Biochemist: The target is a putative pterin-4-alpha-carbinolamine dehydratase: MIHKLTSEERSTQIGQLNGWQAARGRDAIQRQYQFADFNEAFGFMTRVAIKAQEMDHHPEWFNVYNKVEITLSTHEADGVTERDIKLARFIDEVAKSIQGA

The starting design is a 65-residue minibinder: MTFREEILEVLRKLDEAKSADERNEAFKQMLEIYEREKEKNGGLSVSEFFHLVYDIIRDFFFFKQ

Structure prediction before any mutation:
Amino acid sequence: MIHKLTSEERSTQIGQLNGWQAARGRDAIQRQYQFADFNEAFGFMTRVAIKAQEMDHHPEWFNVYNKVEITLSTHEADGVTERDIKLARFIDEVAKSIQGA
Amino acid sequence: MTFREEILEVLRKLDEAKSADERNEAFKQMLEIYEREKEKNGGLSVSEFFHLVYDIIRDFFFFKQ
């Protein structure tokens, strides 16, 4: 059973996610990533897509060249859930792996 | 090879990859598939591309079990 985080829970989890922000006017979290080039951004998106399908939980995202903007929310809960937080942590790990050599 | 067969091949390579070089080669193959699909459809965002791929990813994991 998927449960929407309370405002307090969401604020706590966002504070622990270094770099994610509450989306304006919506119960969602959002972050932008910038990579060296499109090839890196595409590889990043490929890794995220695979994990998203494993979780059966998919991001809303946009890509322009080396930039990827990701928004996470759980449609069936009409807000941010633990699934969004779990995926956000994975996405940060992938980005760190690619960028933090 | 069909689109599905090409995607499955890349997923297998990613699953079996043991180095960053092997993963990057598989990512390059995926990108080549994307560019062909984009040309074939007269345009295709990366987001739209992965919507085509999600069912194949699901099947890949299902058949691994």
């Amino acid at each position: 059973m998927i449960h929407k985080l309370t405002s307090e829970e969401r604020s706590t989890q966002i504070g622990q996610l270094n770099g994610w922000q509450a989306a304006r006017g919506r119960d969602a979290i959002q972050r932008q990533y910038q990579f060296a080039d499109f090839n890196e951004a595409f590889g990043f998106m490929t890794r995220v897509a695979i994990k998203a399908q494993e979780m059966d939980h998919h991001p809303e995202w946009f890509n322009v060249y080396n930039k990827v903007e990701i928004t996470l929310s759980t449609h069936e809960a009409d807000g941010v859930t633990e699934r969004d937080i779990k995926l956000a942590r994975f996405i940060d790990e992938v980005a760190k792996s690619i960028q933090g050599a | 090879m069909t689109f599905r067969e090409e995607i499955l091949e890349v997923l297998r390579k990613l699953d079996e990859a043991k180095s960053a070089d092997e993963r990057n080669e598989a990512f390059k193959q995926m990108l080549e598939i994307y560019e062909r699909e984009k040309e074939k459809n007269g345009g295709l965002s990366v987001s739209e591309f992965f919507h085509l791929v999600y069912d194949i990813i699901r099947d890949f994991f299902f058949f691994k079990q």

How does it sit?

Structural biologist: All structures and binding outcomes here are computed, not measured. The binder's second and third helices cover a largely hydrophobic target helix. Binder Met30, Leu31, Tyr34, Val46, Phe49 and Phe50 surround target Phe42, while binder Phe27 meets target Gly43, Thr46 and Arg47. Farther along, binder Leu11, Ile57 and Phe61 cover target Ile50, and binder Tyr54 and Arg58 rest against target Gln53.

Biochemist: How does the binder's Leu8→Phe variant stack up against the start?

Structural biologist: Behind it in predicted binding. Neither side chain keeps contact with the target from this first-helix position, so the interface doesn't explain the loss.

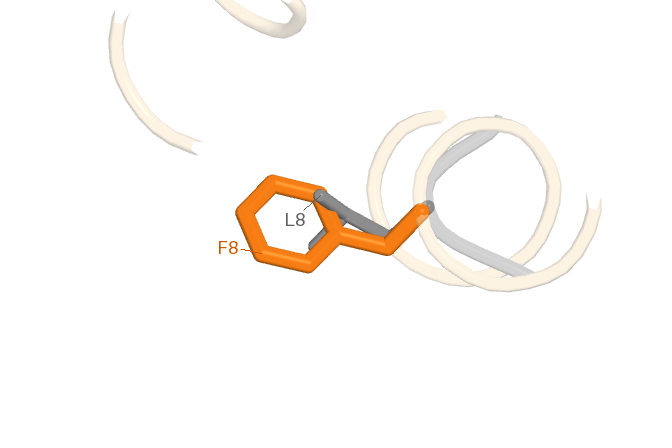
Binder Leu8→Phe, with the old side chain gray and the new orange; target residues, blue in close-ups, are too distant to appear. Here and below, any dashes link polar atoms that lie close in one sampled model; the description keeps to bonds found in a majority of the models.

Biochemist: Is binding lower or higher after Phe27→Trp, Met30→Ile and Tyr54→Trp?

Structural biologist: Much lower, by prediction, with no reliable placement on the target. Two larger rings and a branched replacement for methionine may fit the target helix poorly, but their effects can't be separated.

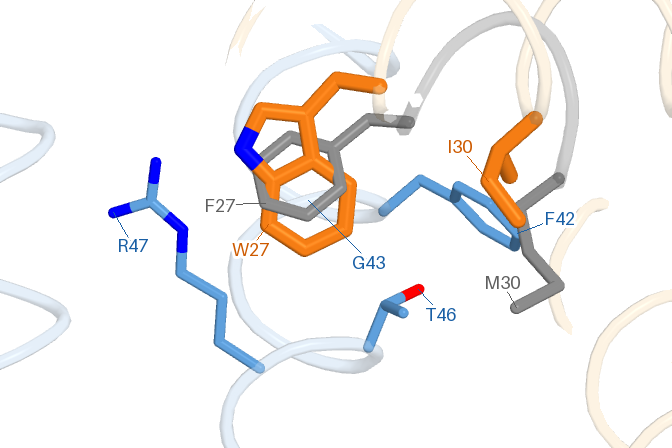
Phe27→Trp and Met30→Ile beside target Phe42, Gly43, Thr46 and Arg47.

Biochemist: Judge Phe27→Thr, Val46→Leu and Ser47→Leu: does binding drop?

Structural biologist: Yes, predicted binding drops sharply, and the pose is uncertain. Binder Val46 nestles against target Phe38, Phe42 and Met45, where leucine might crowd, while threonine at binder position 27 offers less packing surface.

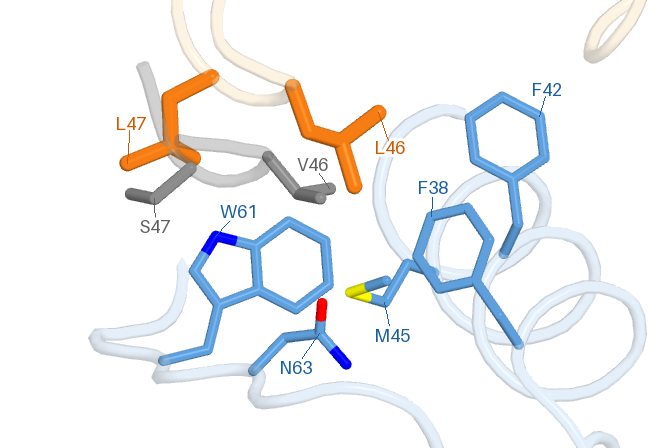
Val46→Leu and Ser47→Leu near target Phe38, Phe42, Met45, Trp61 and Asn63.

Biochemist: Relative to the running best, is the variant with Met30→Phe, Glu35→Leu and Tyr54→Phe tighter or looser?

Structural biologist: Far looser, as modelled, without a trustworthy pose. Binder Tyr54 ordinarily lies against target Ala49, Gln53 and His58, a partly polar patch that may suit its hydroxyl. Either second-helix swap could also be responsible.

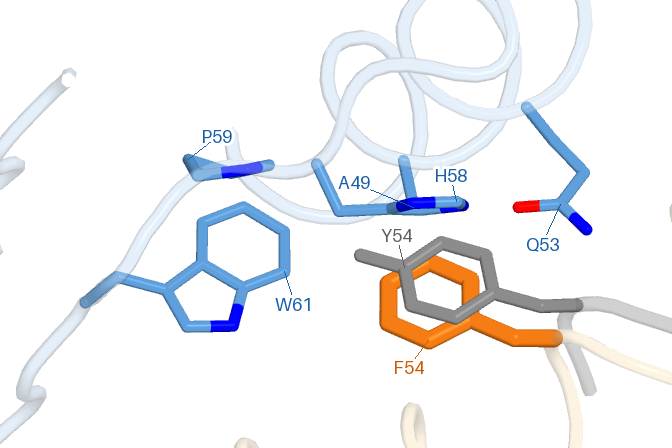
Tyr54→Phe with target Ala49, Gln53 and His58.

Biochemist: Tighter or looser after Leu31→Ile, Tyr34→His and Phe50→Arg?

Structural biologist: Much looser in the prediction, which leaves the placement unresolved. Binder Phe50 sits among target Phe42, Met45, Thr46, Ala49 and Trp61. Burying a charge there is probably costly, and the other swaps may disturb packing on target Phe38.

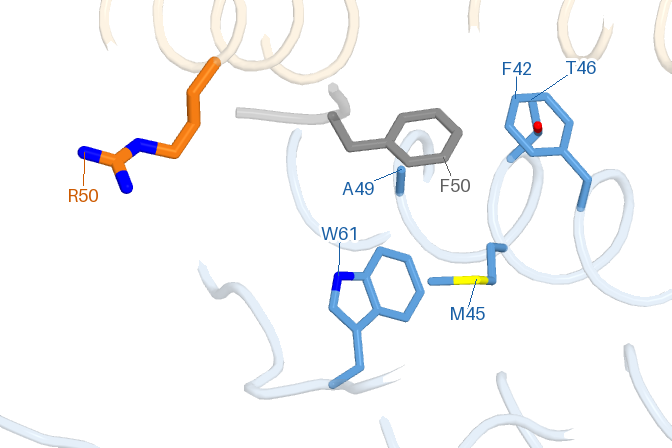
Phe50→Arg, overlaid on the earlier pose, among target Phe42, Met45 and Trp61.

Biochemist: How does the variant with Phe27→Trp, Phe50→Ile and Phe61→Leu compare with the running best?

Structural biologist: Far behind in computed binding, with no dependable pose. Smaller side chains replace the rings facing target Phe42 and Ile50, plausibly leaving gaps, though the tryptophan may contribute too.

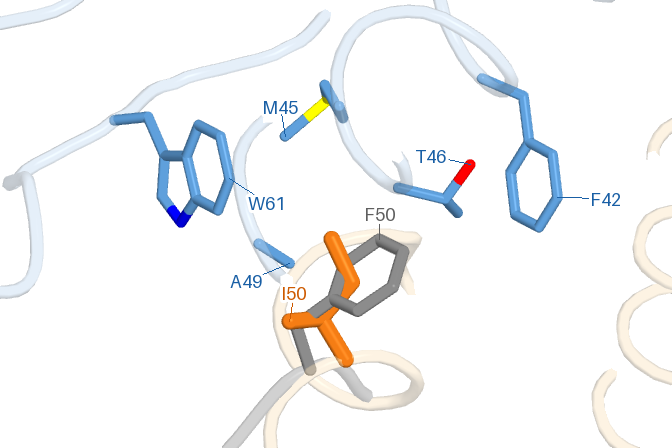
Phe50→Ile facing target Phe42, Met45 and Trp61.

Biochemist: Is binding lower or higher after Ala20→Ser, Arg23→Lys and Ser47→Pro?

Structural biologist: Higher, the prediction says, and all three carry forward. Binder Ser47 only grazes target Trp61, whereas proline packs against both Trp61 and Met45. Its nonpolar ring may suit that surface, and proline is often tolerated near a helix's start. The other two positions make no lasting contact, so proline is the likeliest contributor, though it isn't tested alone.

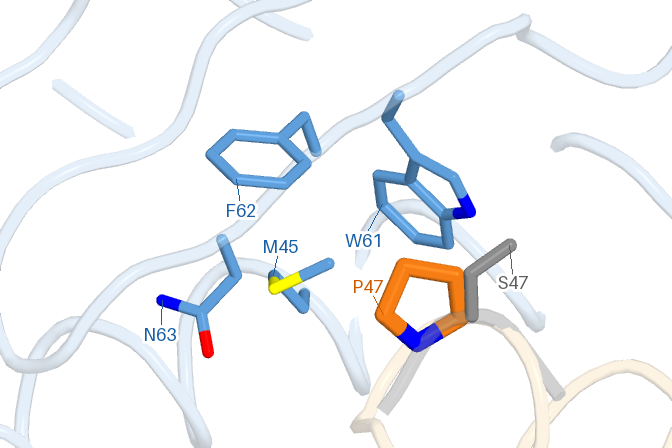
Ser47→Pro beside target Met45 and Trp61.

Biochemist: Judge Lys23→Arg, Pro47→Ser and Phe50→Ile: does binding drop?

Structural biologist: Yes, steeply in the model, and the pose becomes unreliable. Two swaps merely restore starting residues, so suspicion falls on losing binder Phe50's broad ring, perhaps compounded by losing the proline's packing.

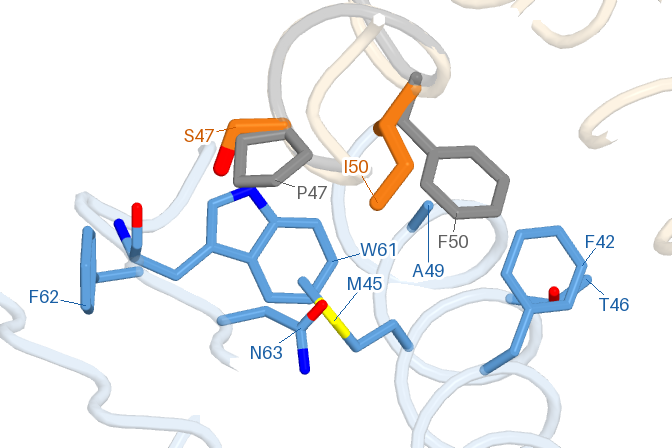
Phe50→Ile and Pro47→Ser, overlaid on the earlier pose, near target Phe42, Met45 and Trp61.

Biochemist: Against the running best, is Phe27→Glu tighter or looser?

Structural biologist: Tighter, as predicted, and it joins the running best. The phenylalanine packs against target Thr46 and Arg47. Glutamate touches target Gly43 and Arg47 and forms a salt bridge with that arginine. Pairing with the positive charge apparently serves better than covering it with a ring.

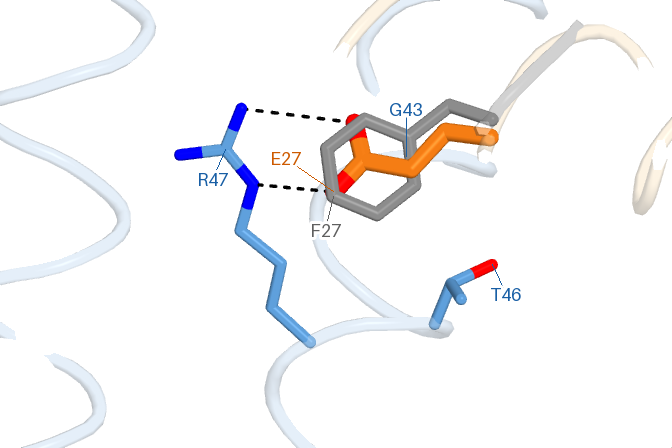
Phe27→Glu with target Gly43, Thr46 and Arg47.

Biochemist: Tighter or looser after Asn24→Tyr, Met30→Phe and Phe50→Met?

Structural biologist: Far looser, by computation. Binder position 24 loses its faint touch on target Arg47, while positions 30 and 50 keep their partners. The contacts hardly explain so large a loss; side-chain shape may matter.

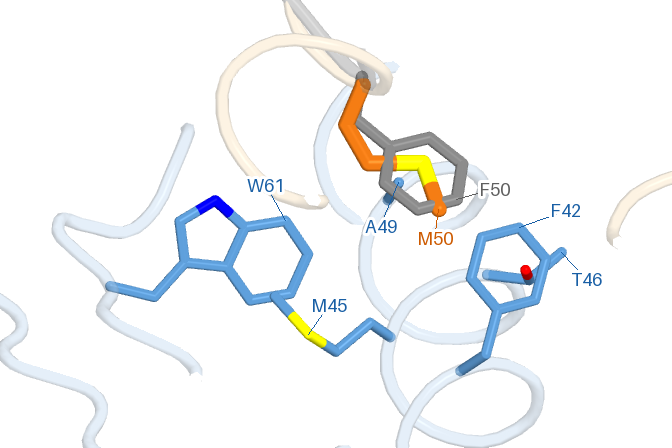
Phe50→Met among target Phe42, Met45, Thr46, Ala49 and Trp61.

Biochemist: How does Pro47→Tyr stack up against the running best?

Structural biologist: Far behind on predicted binding. Tyrosine still reaches target Trp61 but loses target Met45. This lone swap suggests that proline's compact fit, or its backbone constraint, matters more here than added surface.

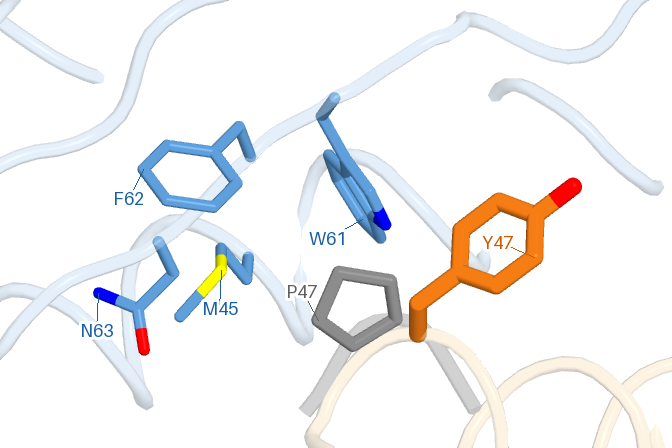
Pro47→Tyr next to target Met45 and Trp61.

Biochemist: Is binding lower or higher after Asn24→Leu, Leu31→Phe and Pro47→Ile?

Structural biologist: It is expected to be much lower. The swapped positions lose touch with target Arg47, Asn39 and Met45, respectively, and binder Phe50 comes off target Trp61. The disturbance seems to spread into the central packing.

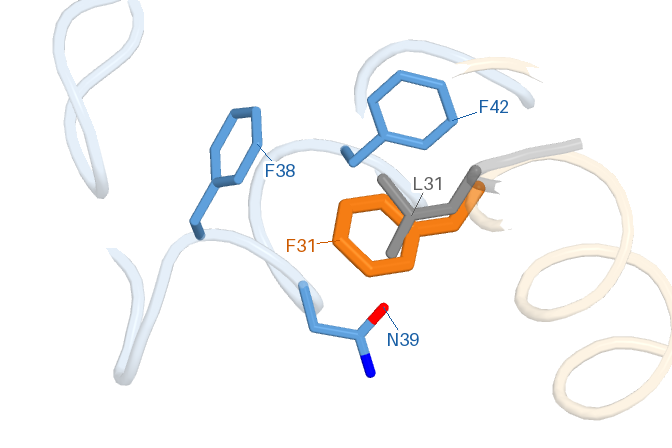
Leu31→Phe near target Phe38, Asn39 and Phe42.

Biochemist: Judge Leu31→Phe alone: does binding drop?

Structural biologist: Yes, modelled binding drops, though less than with all three swaps. The ring keeps leucine's contacts with target Phe38 and Phe42 but loses Asn39. Leucine probably fits better, despite the aromatic neighbours.

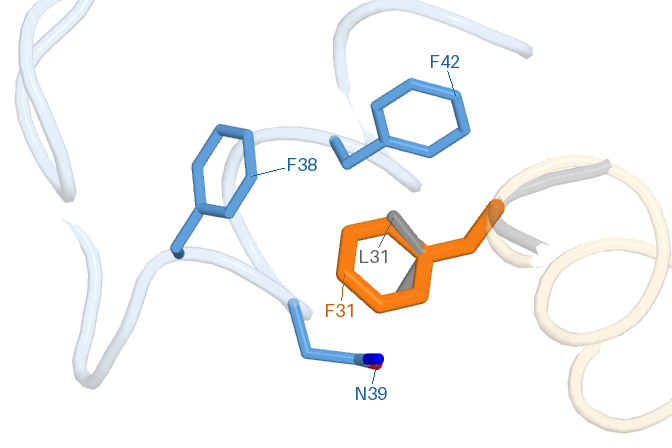
Leu31→Phe alone, beside target Phe38, Asn39 and Phe42.

Biochemist: Relative to the running best, is the variant with Asn24→Trp, Tyr34→Val and Phe50→Ala tighter or looser?

Structural biologist: Far looser in the prediction, with no convincing placement. Binder Tyr34 and Phe50 both lean on target Phe42, and shrinking them together probably hollows out the hydrophobic interface. The tryptophan's share is unknown.

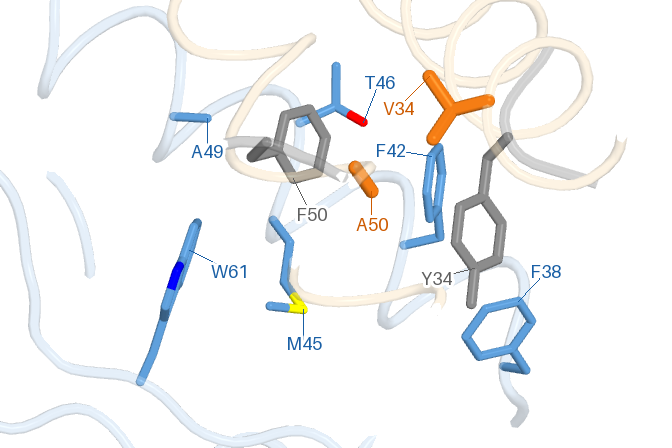
Phe50→Ala and Tyr34→Val, overlaid on the earlier pose, with target Phe38, Phe42 and Trp61.

Biochemist: Tighter or looser after Leu8→Phe, Glu27→Asp and Pro47→Ser?

Structural biologist: Looser, as computed. The shorter aspartate keeps the salt bridge to target Arg47 but stops packing against it, while binder Lys23 gains that contact. Serine loses target Met45 and only brushes Trp61. Thinner packing could explain it, although Leu8→Phe is also unfavorable in the starting design.

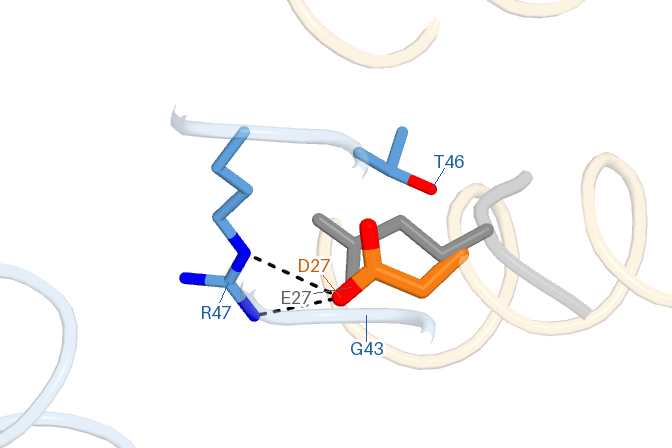
Glu27→Asp beside target Gly43, Thr46 and Arg47.

Biochemist: Where do Leu11→Phe, Asn24→Tyr and Phe49→Ile leave it against the running best?

Structural biologist: Far behind in expected binding, with the pose in doubt. A ring might crowd target Ile50, where binder Leu11 rests, and isoleucine might cover target Phe42 less well. No single swap can be blamed.

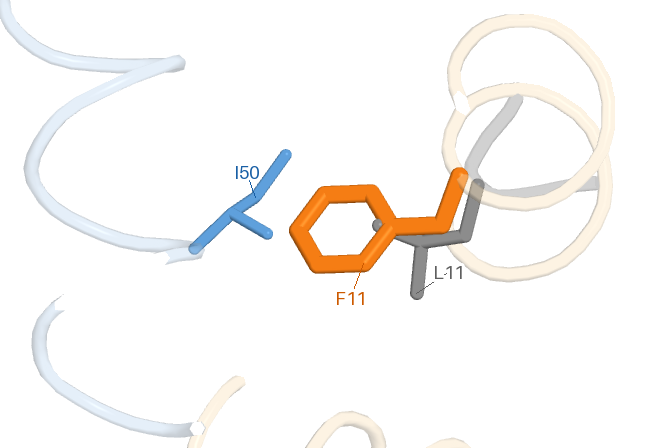
Leu11→Phe, overlaid on the earlier pose, beside target Ile50.

Biochemist: Is binding lower or higher after Lys23→Arg, His51→Asp and Lys64→Arg?

Structural biologist: Higher, by prediction, and all three enter the running best. The contacts don't clearly say why. Binder positions 51 and 64 have no stable target contact before or after, and binder Arg23 now approaches target Arg47, a like charge that should repel. Binder Val46 does gain packing on target Asn63, perhaps through a small shift.

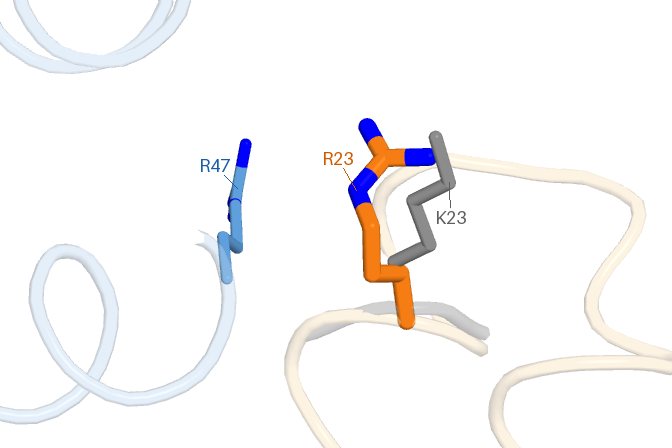
Lys23→Arg near target Arg47.

Biochemist: Judge Leu31→Val, Tyr34→Arg and Tyr54→Ala: does binding drop?

Structural biologist: Yes, predicted binding falls a long way. Valine keeps its partners, but arginine loses target Phe38. Alanine trades packing on target Ala49, Gln53 and His58 for a backbone hydrogen bond to Gln53. Binder Met30 also leaves target Thr46, and binder Glu27's packing shifts from target Arg47 to Gly43. The lost packing probably outweighs the gains.

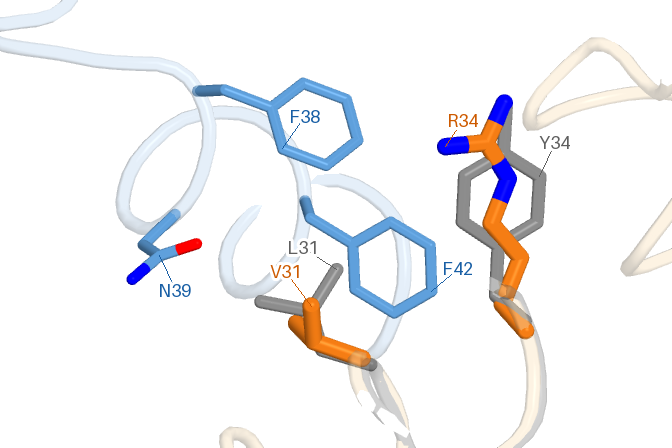
Leu31→Val and Tyr34→Arg with target Phe38, Asn39 and Phe42.

Biochemist: Which design is best overall?

Structural biologist: The one carrying Ala20→Ser, Phe27→Glu, Ser47→Pro, His51→Asp and Lys64→Arg, with position 23 back to arginine. It has a confidently modelled interface and is predicted to bind far better than the start: MTFREEILEVLRKLDEAKSSDERNEAEKQMLEIYEREKEKNGGLSVPEFFDLVYDIIRDFFFFRQ

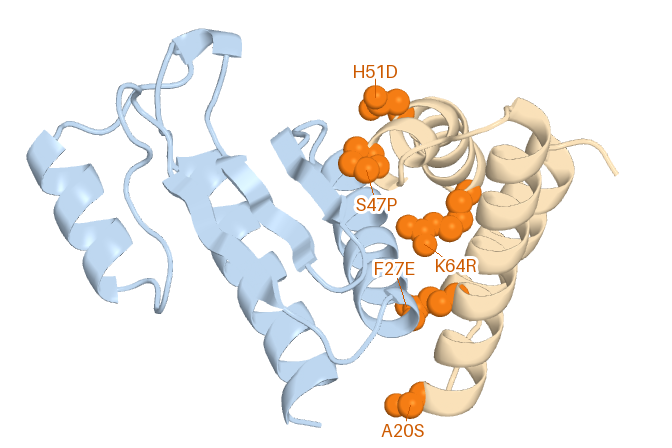
The final complex, with the target pale blue, the binder pale orange and side chains that differ from the start as orange spheres.

Biochemist: So what does this target want from a binder?

Structural biologist: The predictions favor closely fitted hydrophobic packing around target Phe38, Phe42, Met45 and Trp61. On the binder, that means an aromatic Phe50 at the centre, supported by Met30, Leu31, Tyr34, Val46 and Phe49. Binder Leu11, Ile57 and Phe61 supply nonpolar cover for target Ile50, and binder Tyr54 meets the more polar edge.

Single swaps give the clearest preferences in the binder: glutamate at 27 to pair with target Arg47, compact proline over tyrosine at 47, and leucine over phenylalanine at 31. The predictions also discourage replacing binder Phe50, Tyr34 or Tyr54, though that evidence comes from combined swaps. They disfavor adding bulk simply because the target surface is hydrophobic: every variant that introduces a larger aromatic side chain falls behind.